# Designing a nanobody against a Streptomyces peptidase inhibitor

The surface our nanobody covers is made mostly of loops, with a short stretch of strand alongside, and it mixes hydrophobic side chains, charged groups and exposed backbone. It belongs to a peptidase inhibitor family I36 protein from Streptomyces. Every structure and outcome here is computed, and no binder has been made or measured.

Target sequence: MTSIKIRTFAVALATIGATTLTASSAQAAQQGYDCDTGYVCFYSGPNGTGTRCAWLVDDPDWQGGNIQCNAFSVPRSIYNMGVAGYPDHIAYYQETDYVNRKGCTAPGQYGNLAGTYSIRSHKWHRSC

Starting nanobody: EVQLVESGGGLVQAGGSLRLSCVASGITFDNIMMAWYRQPPGNERDWVATIVLTVTYYADSVKGRFTVSRDNAKNTLYLQMNSLEPEDTATYYCWDVKRNIWGQGTLVTVSS

Predicted complex (target, then binder):
Amino acid sequence: MTSIKIRTFAVALATIGATTLTASSAQAAQQGYDCDTGYVCFYSGPNGTGTRCAWLVDDPDWQGGNIQCNAFSVPRSIYNMGVAGYPDHIAYYQETDYVNRKGCTAPGQYGNLAGTYSIRSHKWHRSC
Amino acid sequence: EVQLVESGGGLVQAGGSLRLSCVASGITFDNIMMAWYRQPPGNERDWVATIVLTVTYYADSVKGRFTVSRDNAKNTLYLQMNSLEPEDTATYYCWDVKRNIWGQGTLVTVSS
């Protein structure tokens, strides 16, 4: 059972008290996140800082195959800029080929990752 | 202005095949993420398939029977539907996901 939680900073929102994740790109940019529409972005530092890796599609092995980005293996933050529709959720996994799921984000979600686990693959899904 | 127009729907017997087309019109066509949805009579719109660049995604109910593809030279998205079942009866819509533009739909009726 994988149990990495996404720590989402929706703090800049009217979410104080009854927190829901905000899908606003303006709020994410104010928090320092930068991710193009349609992509999922992972960052080597917290709060959208450090080196950014961005994907438009699934990647069954961050370190092999047609390598899109291998600048780091332990992401510290994430921003899902998937367009609302299917598939628009991102699950990320510690191992290749979508094994050992560590967390999942809905479209518009951003925030710090709760653990320091390596991530080797990610996949777009209809839901978490 | 970009418009999407679906065609190729019609009446078909169960087990049959249809190919739907979705033609985009406009000066610039950037179709990196396109999708097919369907709305069965009296029901909500359901996702069918998505194509991103060359990578395709399918709903479980259509996997192995439907194929999404496109021809960028013709600004056309296709949905090849094989082994059709009565449950596939719906109005089919194409969607330019990045631009949030929908077509007007084409009706597919599958009779038993």

Numbering runs sequentially along each chain, without an antibody numbering scheme. At the start, the binder's CDR1 and CDR2 lie against the target's Leu56 to Asp58. CDR2 and framework Trp47 meet the target's Tyr86 and Pro87, with Trp124 and Arg126 nearby, while CDR3 rests on Val83 to Gly85. Each step mutates the running best and is compared with it.

## 1. M33R

The binder's Met33, in CDR1, only grazes the target's Gly38. Arginine brings a large predicted gain, and M33R enters the running best. Arg33 hydrogen-bonds to the backbone of the target's Pro87, while the binder's Val97 moves from Val83 to Ala84. Exposed carbonyls probably favor a long hydrogen-bond donor over a nonpolar side chain.

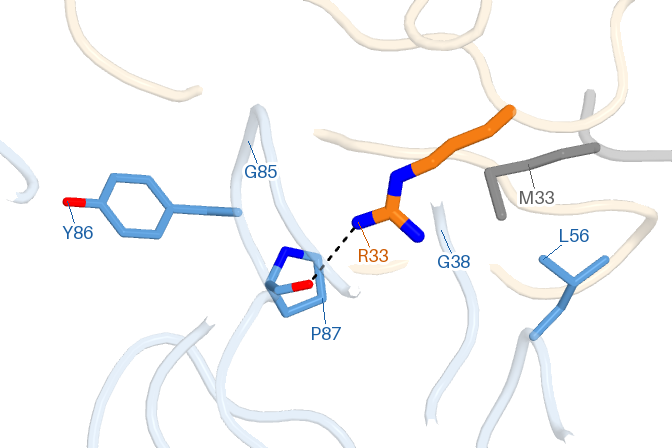
M33R near the target's Gly38, Leu56 and Gly85 to Pro87, with the old side chain gray, the new one orange and target residues blue. Each close-up shows one of several predicted models, with close polar atoms joined by dashes; the description keeps to bonds found in a majority of the models.

## 2. V55R

Val55, in the binder's CDR2, packs against the target's Val57. The arginine variant underperforms badly in silico and is dropped. The pose shifts, Arg55 merely brushes the target's Gln68, and the binder's Val97 leaves Ala84. A long, charged side chain seems a poor fit where a compact one sat.

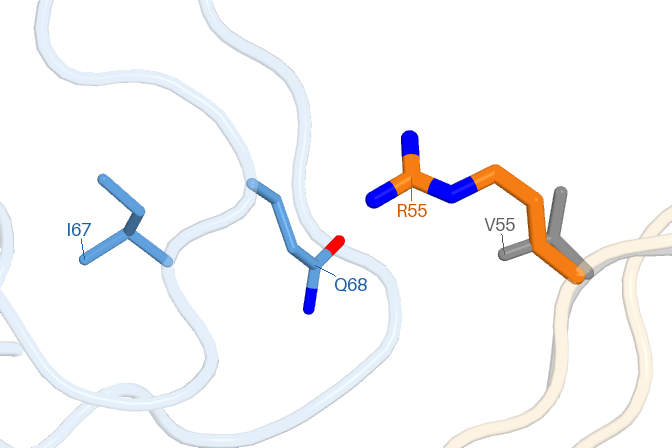
V55R near the target's Ile67 and Gln68, with the old binder overlaid on the new pose.

## 3. I32D, R33F and V55A

The binder's Ile32 lightly touches the target's Leu56, Arg33 bonds to the Pro87 backbone, and Val55 packs on Val57. Together, the mutations give a predicted loss and are set aside.

In a shifted pose, Asp32 finds no steady partner, Phe33 packs against Gly38, Leu56 and Tyr86, and Ala55 still meets Val57. The binder's Thr50 loses its hydrogen bond to the Tyr86 backbone, and its Asp46 loses a salt bridge to Arg126. New packing may not repay the lost polar contacts, but no single mutation can be blamed.

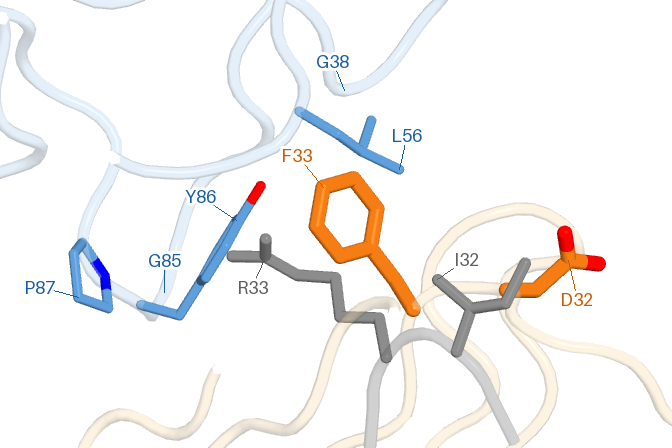
R33F and I32D with the target's Gly38, Leu56, Tyr86 and Pro87.

## 4. Y57Q

The binder's Tyr57, in CDR2, hydrogen-bonds to the target's Asp58 and packs against Asp58, Pro87 and Trp124. Glutamine is predicted to destabilize the complex severely, so tyrosine stays. No reliable pose emerges. An amide can form hydrogen bonds, but presumably cannot replace the broad face of an aromatic ring.

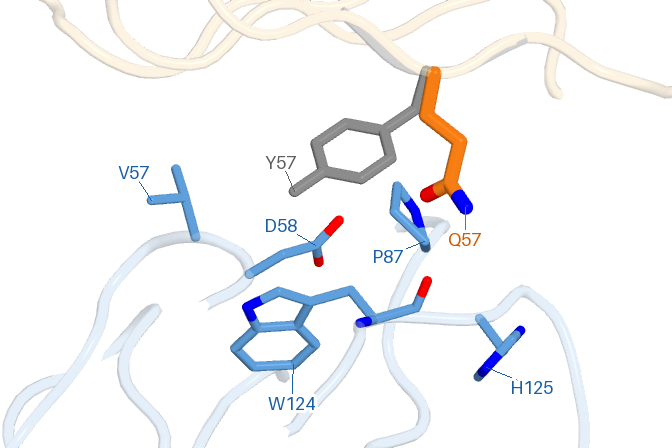
Y57Q overlaid on the earlier pose, near the target's Asp58, Pro87 and Trp124.

## 5. R33G

Here glycine replaces the binder's Arg33, which bonds to the target's Pro87 backbone. The predicted loss is large, and arginine is retained. Gly33 makes no lasting contact, the pose moves, and the binder's Val97 slips back to Val83. This suggests that arginine contributes something of its own, beyond the removal of methionine.

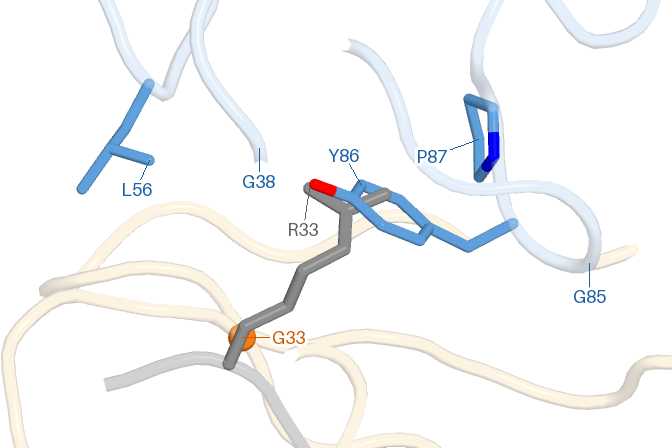
R33G beside the target's Gly38, Leu56 and Gly85 to Pro87.

## 6. A59D

Ala59, in the binder's CDR2, sits just within reach of the target's Arg126. With aspartate, the design outperforms the running best in silico and takes its place. Asp59 forms a salt bridge with Arg126. The likely reason is charge complementarity, added where alanine offered little to lose.

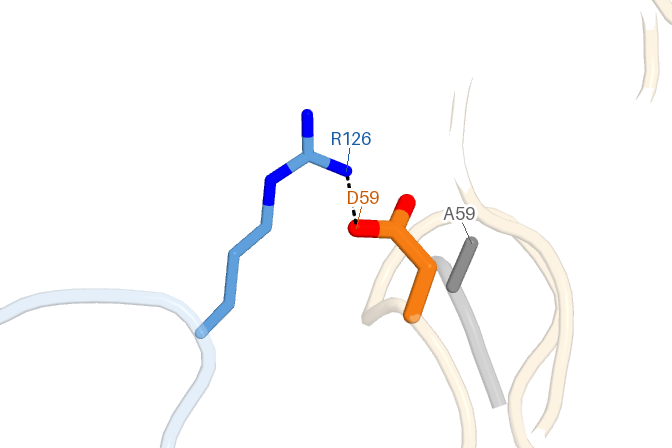
A59D and the target's Arg126.

## 7. R33L, T50L and V52I

In the current model, the binder's Arg33 lightly contacts the target's Gly38, Leu56 and Ala84 to Pro87. In CDR2, Thr50 bonds to the Tyr86 backbone and packs on Pro87, while Val52 packs on Leu56 and Val57. The combination produces a large predicted loss and is discarded. It has no dependable pose. Removing hydrogen-bond donors beside exposed backbone is a plausible cause, though the mutations are not separated here.

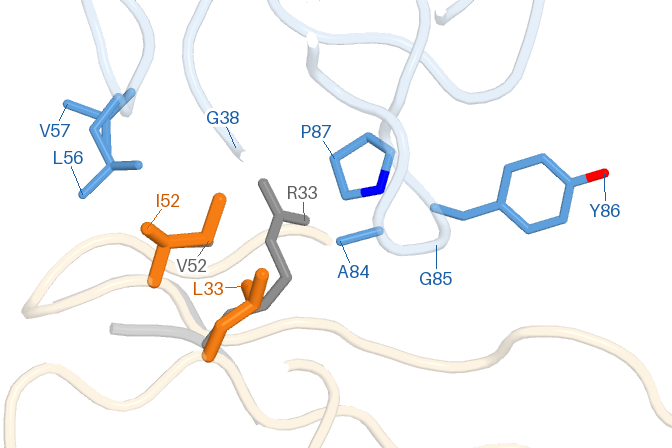
R33L and V52I overlaid on the earlier pose, near the target's Leu56, Val57, Tyr86 and Pro87.

## 8. Y57M

The binder's Tyr57 now bonds to both the side chain and backbone of the target's Asp58, and still packs on Asp58, Pro87 and Trp124. Methionine falls far behind in silico and is not kept. Met57 retains only the packing on Pro87. Hydrophobicity alone apparently cannot stand in for a ring with a hydroxyl.

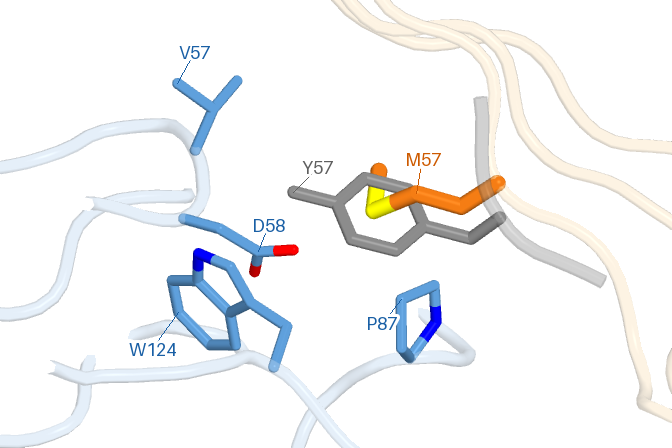
Y57M among the target's Val57, Asp58, Pro87 and Trp124.

## 9. T50L

The binder's Thr50, bonded to the target's Tyr86 backbone and packed on Pro87, now becomes leucine on its own. This is predicted to destabilize the complex greatly, and threonine remains. Leu50 still packs on Pro87 but lacks the hydrogen bond. Both the missing hydroxyl and the added bulk may matter, and this mutation could account for much of the loss in step 7.

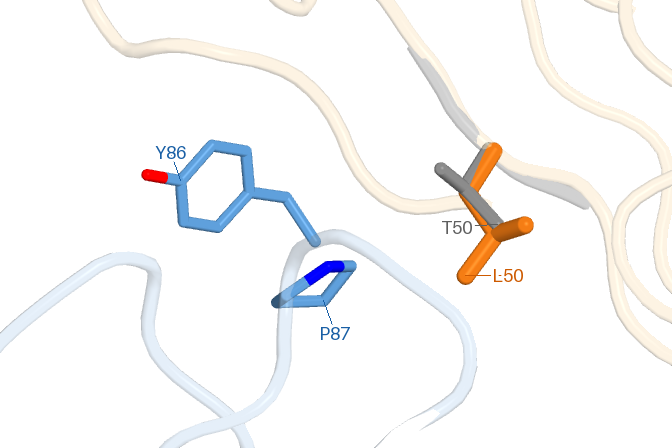
T50L beside the target's Tyr86 and Pro87, with the old binder overlaid on the new pose.

## 10. Y57S

Serine replaces the binder's Tyr57, which contacts the target's Asp58, Pro87 and Trp124. A large predicted loss follows, leaving the running best unchanged. The variant cannot be placed with confidence. Serine has a hydroxyl too, but probably lacks both the reach and the packing surface that the ring supplies.

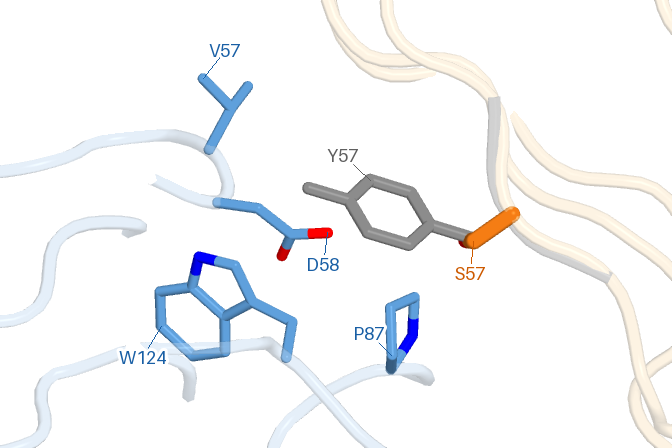
Y57S overlaid on the earlier pose, near the target's Asp58, Pro87 and Trp124.

## 11. I32V, T50D and L53W

The binder's Ile32 grazes the target's Leu56, Thr50 holds the Tyr86 backbone and Pro87, and Leu53 in CDR2 packs on Leu56. This set underperforms by a wide margin in silico and is dropped. No trustworthy pose is available to explain why. Aspartate could be unfavorable near backbone carbonyls, but the other mutations may contribute.

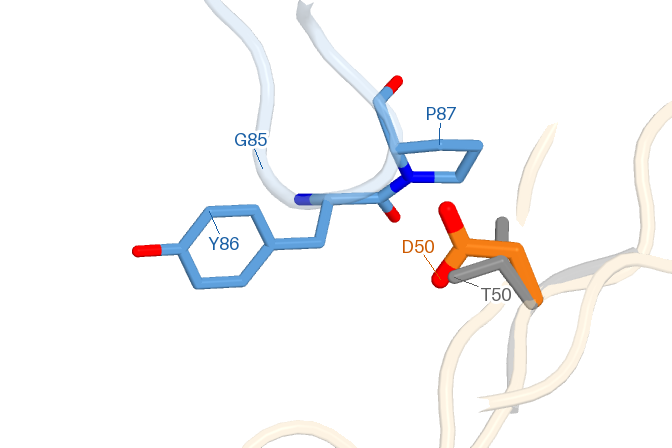
T50D overlaid on the earlier pose, beside the target's Gly85, Tyr86 and Pro87.

## 12. L53Q

Glutamine replaces the binder's Leu53, which packs against the target's Leu56. Predicted binding is essentially unchanged, and the running best keeps leucine. Gln53 packs on Leu56 as well. The position may be exposed enough for the side-chain carbons to make the contact while the amide stays in water.

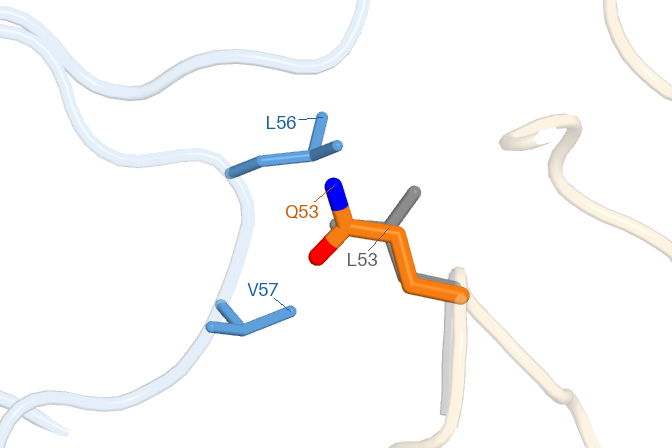
L53Q next to the target's Leu56 and Val57.

## 13. W95F

Trp95, in the binder's CDR3, lies against the target's Ala84 and Gly85. Phenylalanine gives a predicted loss and is not adopted. Phe95 only skims Ala84, so the smaller ring probably covers too little of this loop in the present pose.

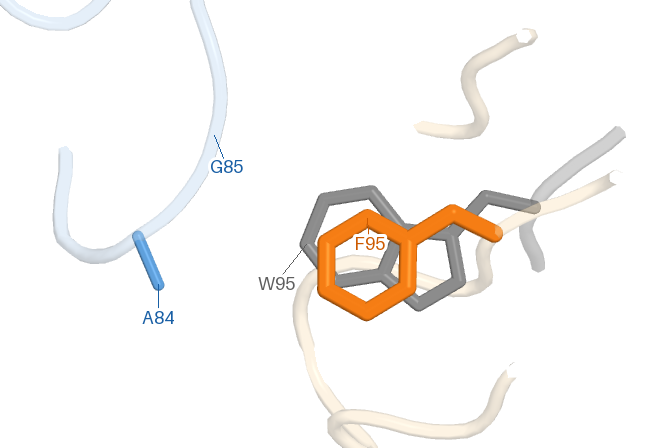
W95F with the target's Ala84 and Gly85.

## 14. V52W

The binder's Val52 packs against the target's Leu56 and Val57. Tryptophan is predicted to destabilize the complex, so valine stays. Trp52 keeps those contacts and adds Gly38, and the binder's Arg33 regains its bond to the Pro87 backbone. However, the binder's Tyr37 stops packing on Tyr86, and its Val97 leaves Ala84. A bulky, rigid ring may gain contact locally at the expense of fit elsewhere.

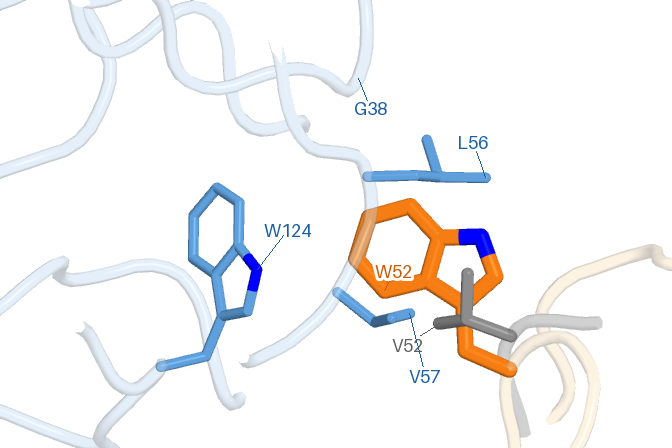
V52W among the target's Gly38, Leu56, Val57 and Trp124.

## 15. V52G

The same Val52, resting on the target's Leu56 and Val57, now becomes glycine. The predicted loss is large, and the mutation is rejected. No convincing pose results. Removing the side chain presumably leaves this hydrophobic patch uncovered and may also loosen CDR2.

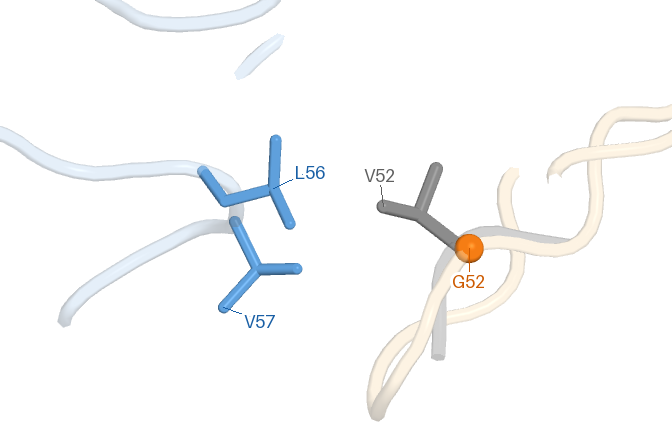
V52G overlaid on the earlier pose, beside the target's Leu56 and Val57.

## 16. V52M, V55S and W95H

The binder's Val52 packs on the target's Leu56 and Val57, Val55 on Val57, and Trp95 on Ala84 and Gly85. The combination yields a predicted gain, and all three mutations join the running best.

The pose shifts. Met52 reaches across Val57, Asp58, Pro87 and Trp124, Ser55 hydrogen-bonds to Asp58, and His95 just touches Ala84. The binder's Ile32 now packs on Val57, and Arg33 packs on Leu56 and bonds to its backbone. Meanwhile, the binder's Tyr37 loses its contacts with Tyr86, and Asp46 its salt bridge to Arg126. Flexible packing and the new hydrogen bonds plausibly outweigh these losses, but no mutation can be credited alone.

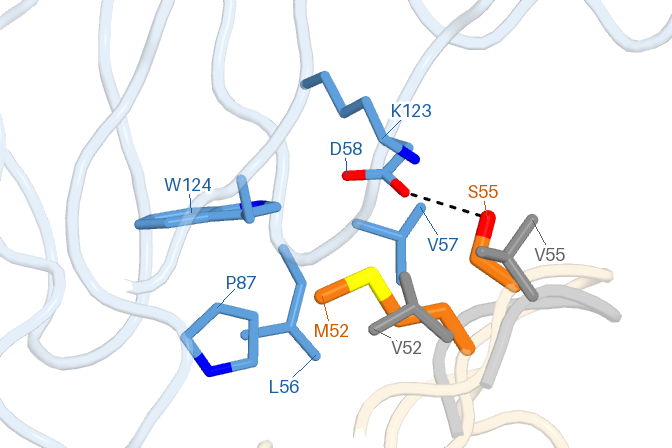
V52M and V55S near the target's Val57, Asp58, Pro87 and Trp124, with the old binder overlaid on the new pose.

## 17. I32L

The binder's Ile32, packed on the target's Val57, becomes its isomer leucine. The two designs perform about equally in silico, and isoleucine is kept. Leu32 makes only light contact with Leu56, Val57 and Gln68, suggesting that close packing here matters little.

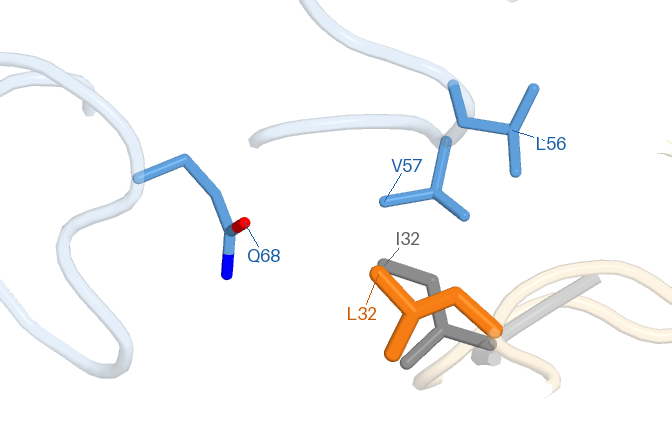
I32L near the target's Leu56, Val57 and Gln68.

## 18. T50Y

The binder's Thr50 still bonds to the target's Tyr86 backbone and packs on Pro87. Tyrosine is predicted to destabilize the complex strongly and is discarded. The modelled pose is too uncertain to interpret. Tyrosine's hydroxyl sits at the far end of a large ring, which likely cannot fit where threonine does.

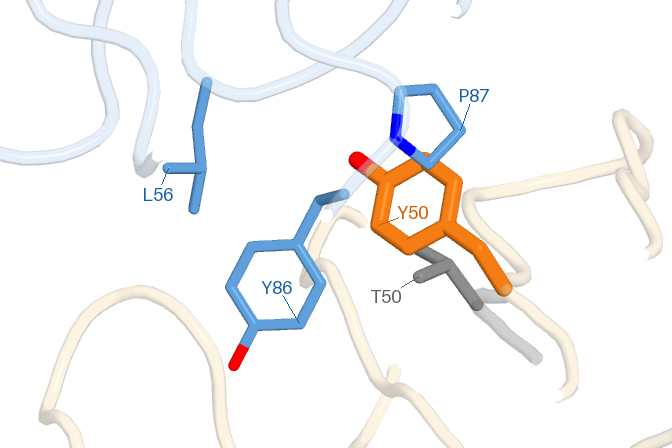
T50Y overlaid on the earlier pose, near the target's Leu56, Tyr86 and Pro87.

## 19. R33L

The binder's Arg33 now packs on the target's Leu56 and bonds to the backbone of Leu56, Gly85, Tyr86 and Pro87. Leucine causes a large predicted loss, so arginine stays. Leu33 only grazes Gly38, Leu56 and Tyr86. The pose shifts, and despite some new contacts elsewhere, the binder's Trp47 and Thr50 both lose their bonds to the Tyr86 backbone. Arginine seems to hold the loop in register for its neighbors.

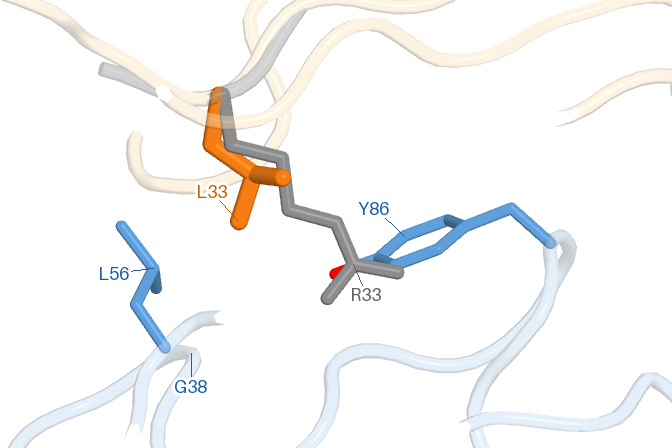
R33L near the target's Gly38, Leu56 and Tyr86, with the old binder overlaid on the new pose.

## What this target wants from a binder

The overall best design comes from step 16 and carries M33R, V52M, V55S, A59D and W95H. It far outperforms the start in silico, with a confidently modelled interface.

Final nanobody: EVQLVESGGGLVQAGGSLRLSCVASGITFDNIRMAWYRQPPGNERDWVATIMLTSTYYDDSVKGRFTVSRDNAKNTLYLQMNSLEPEDTATYYCHDVKRNIWGQGTLVTVSS

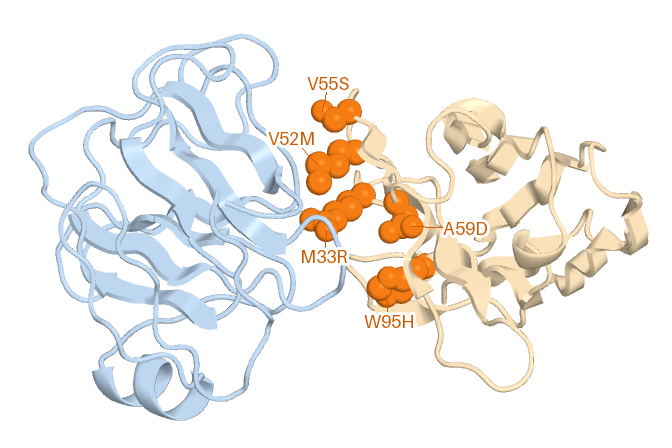
The whole final complex, with the target pale blue, the binder pale orange and side chains that differ from the start as orange spheres.

The predictions favor hydrogen bonds to the target's exposed backbone, especially from Gly85 to Pro87. The binder supplies them through a long donor, Arg33, and a compact one, Thr50, alongside Trp47, which was never varied. They also favor tyrosine at binder position 57, which in the final model packs on the target's Pro87 and Lys123 and bonds to Asp58, Lys123 and the Trp124 backbone. An acidic residue at position 59 complements the target's Arg126.

Around the target's Val57 and Asp58, the predictions favor a medium-sized hydrophobic residue at binder position 52 and a small one at 55. Met52 and Ser55 are supported only in combination with His95. Positions 32 and 53 tolerate the single substitutions tried.

The changes to avoid, on these predictions, are nonpolar replacements for Arg33, larger residues at 50, loss of the ring at 57, glycine or tryptophan at 52, arginine at 55, and phenylalanine in place of Trp95.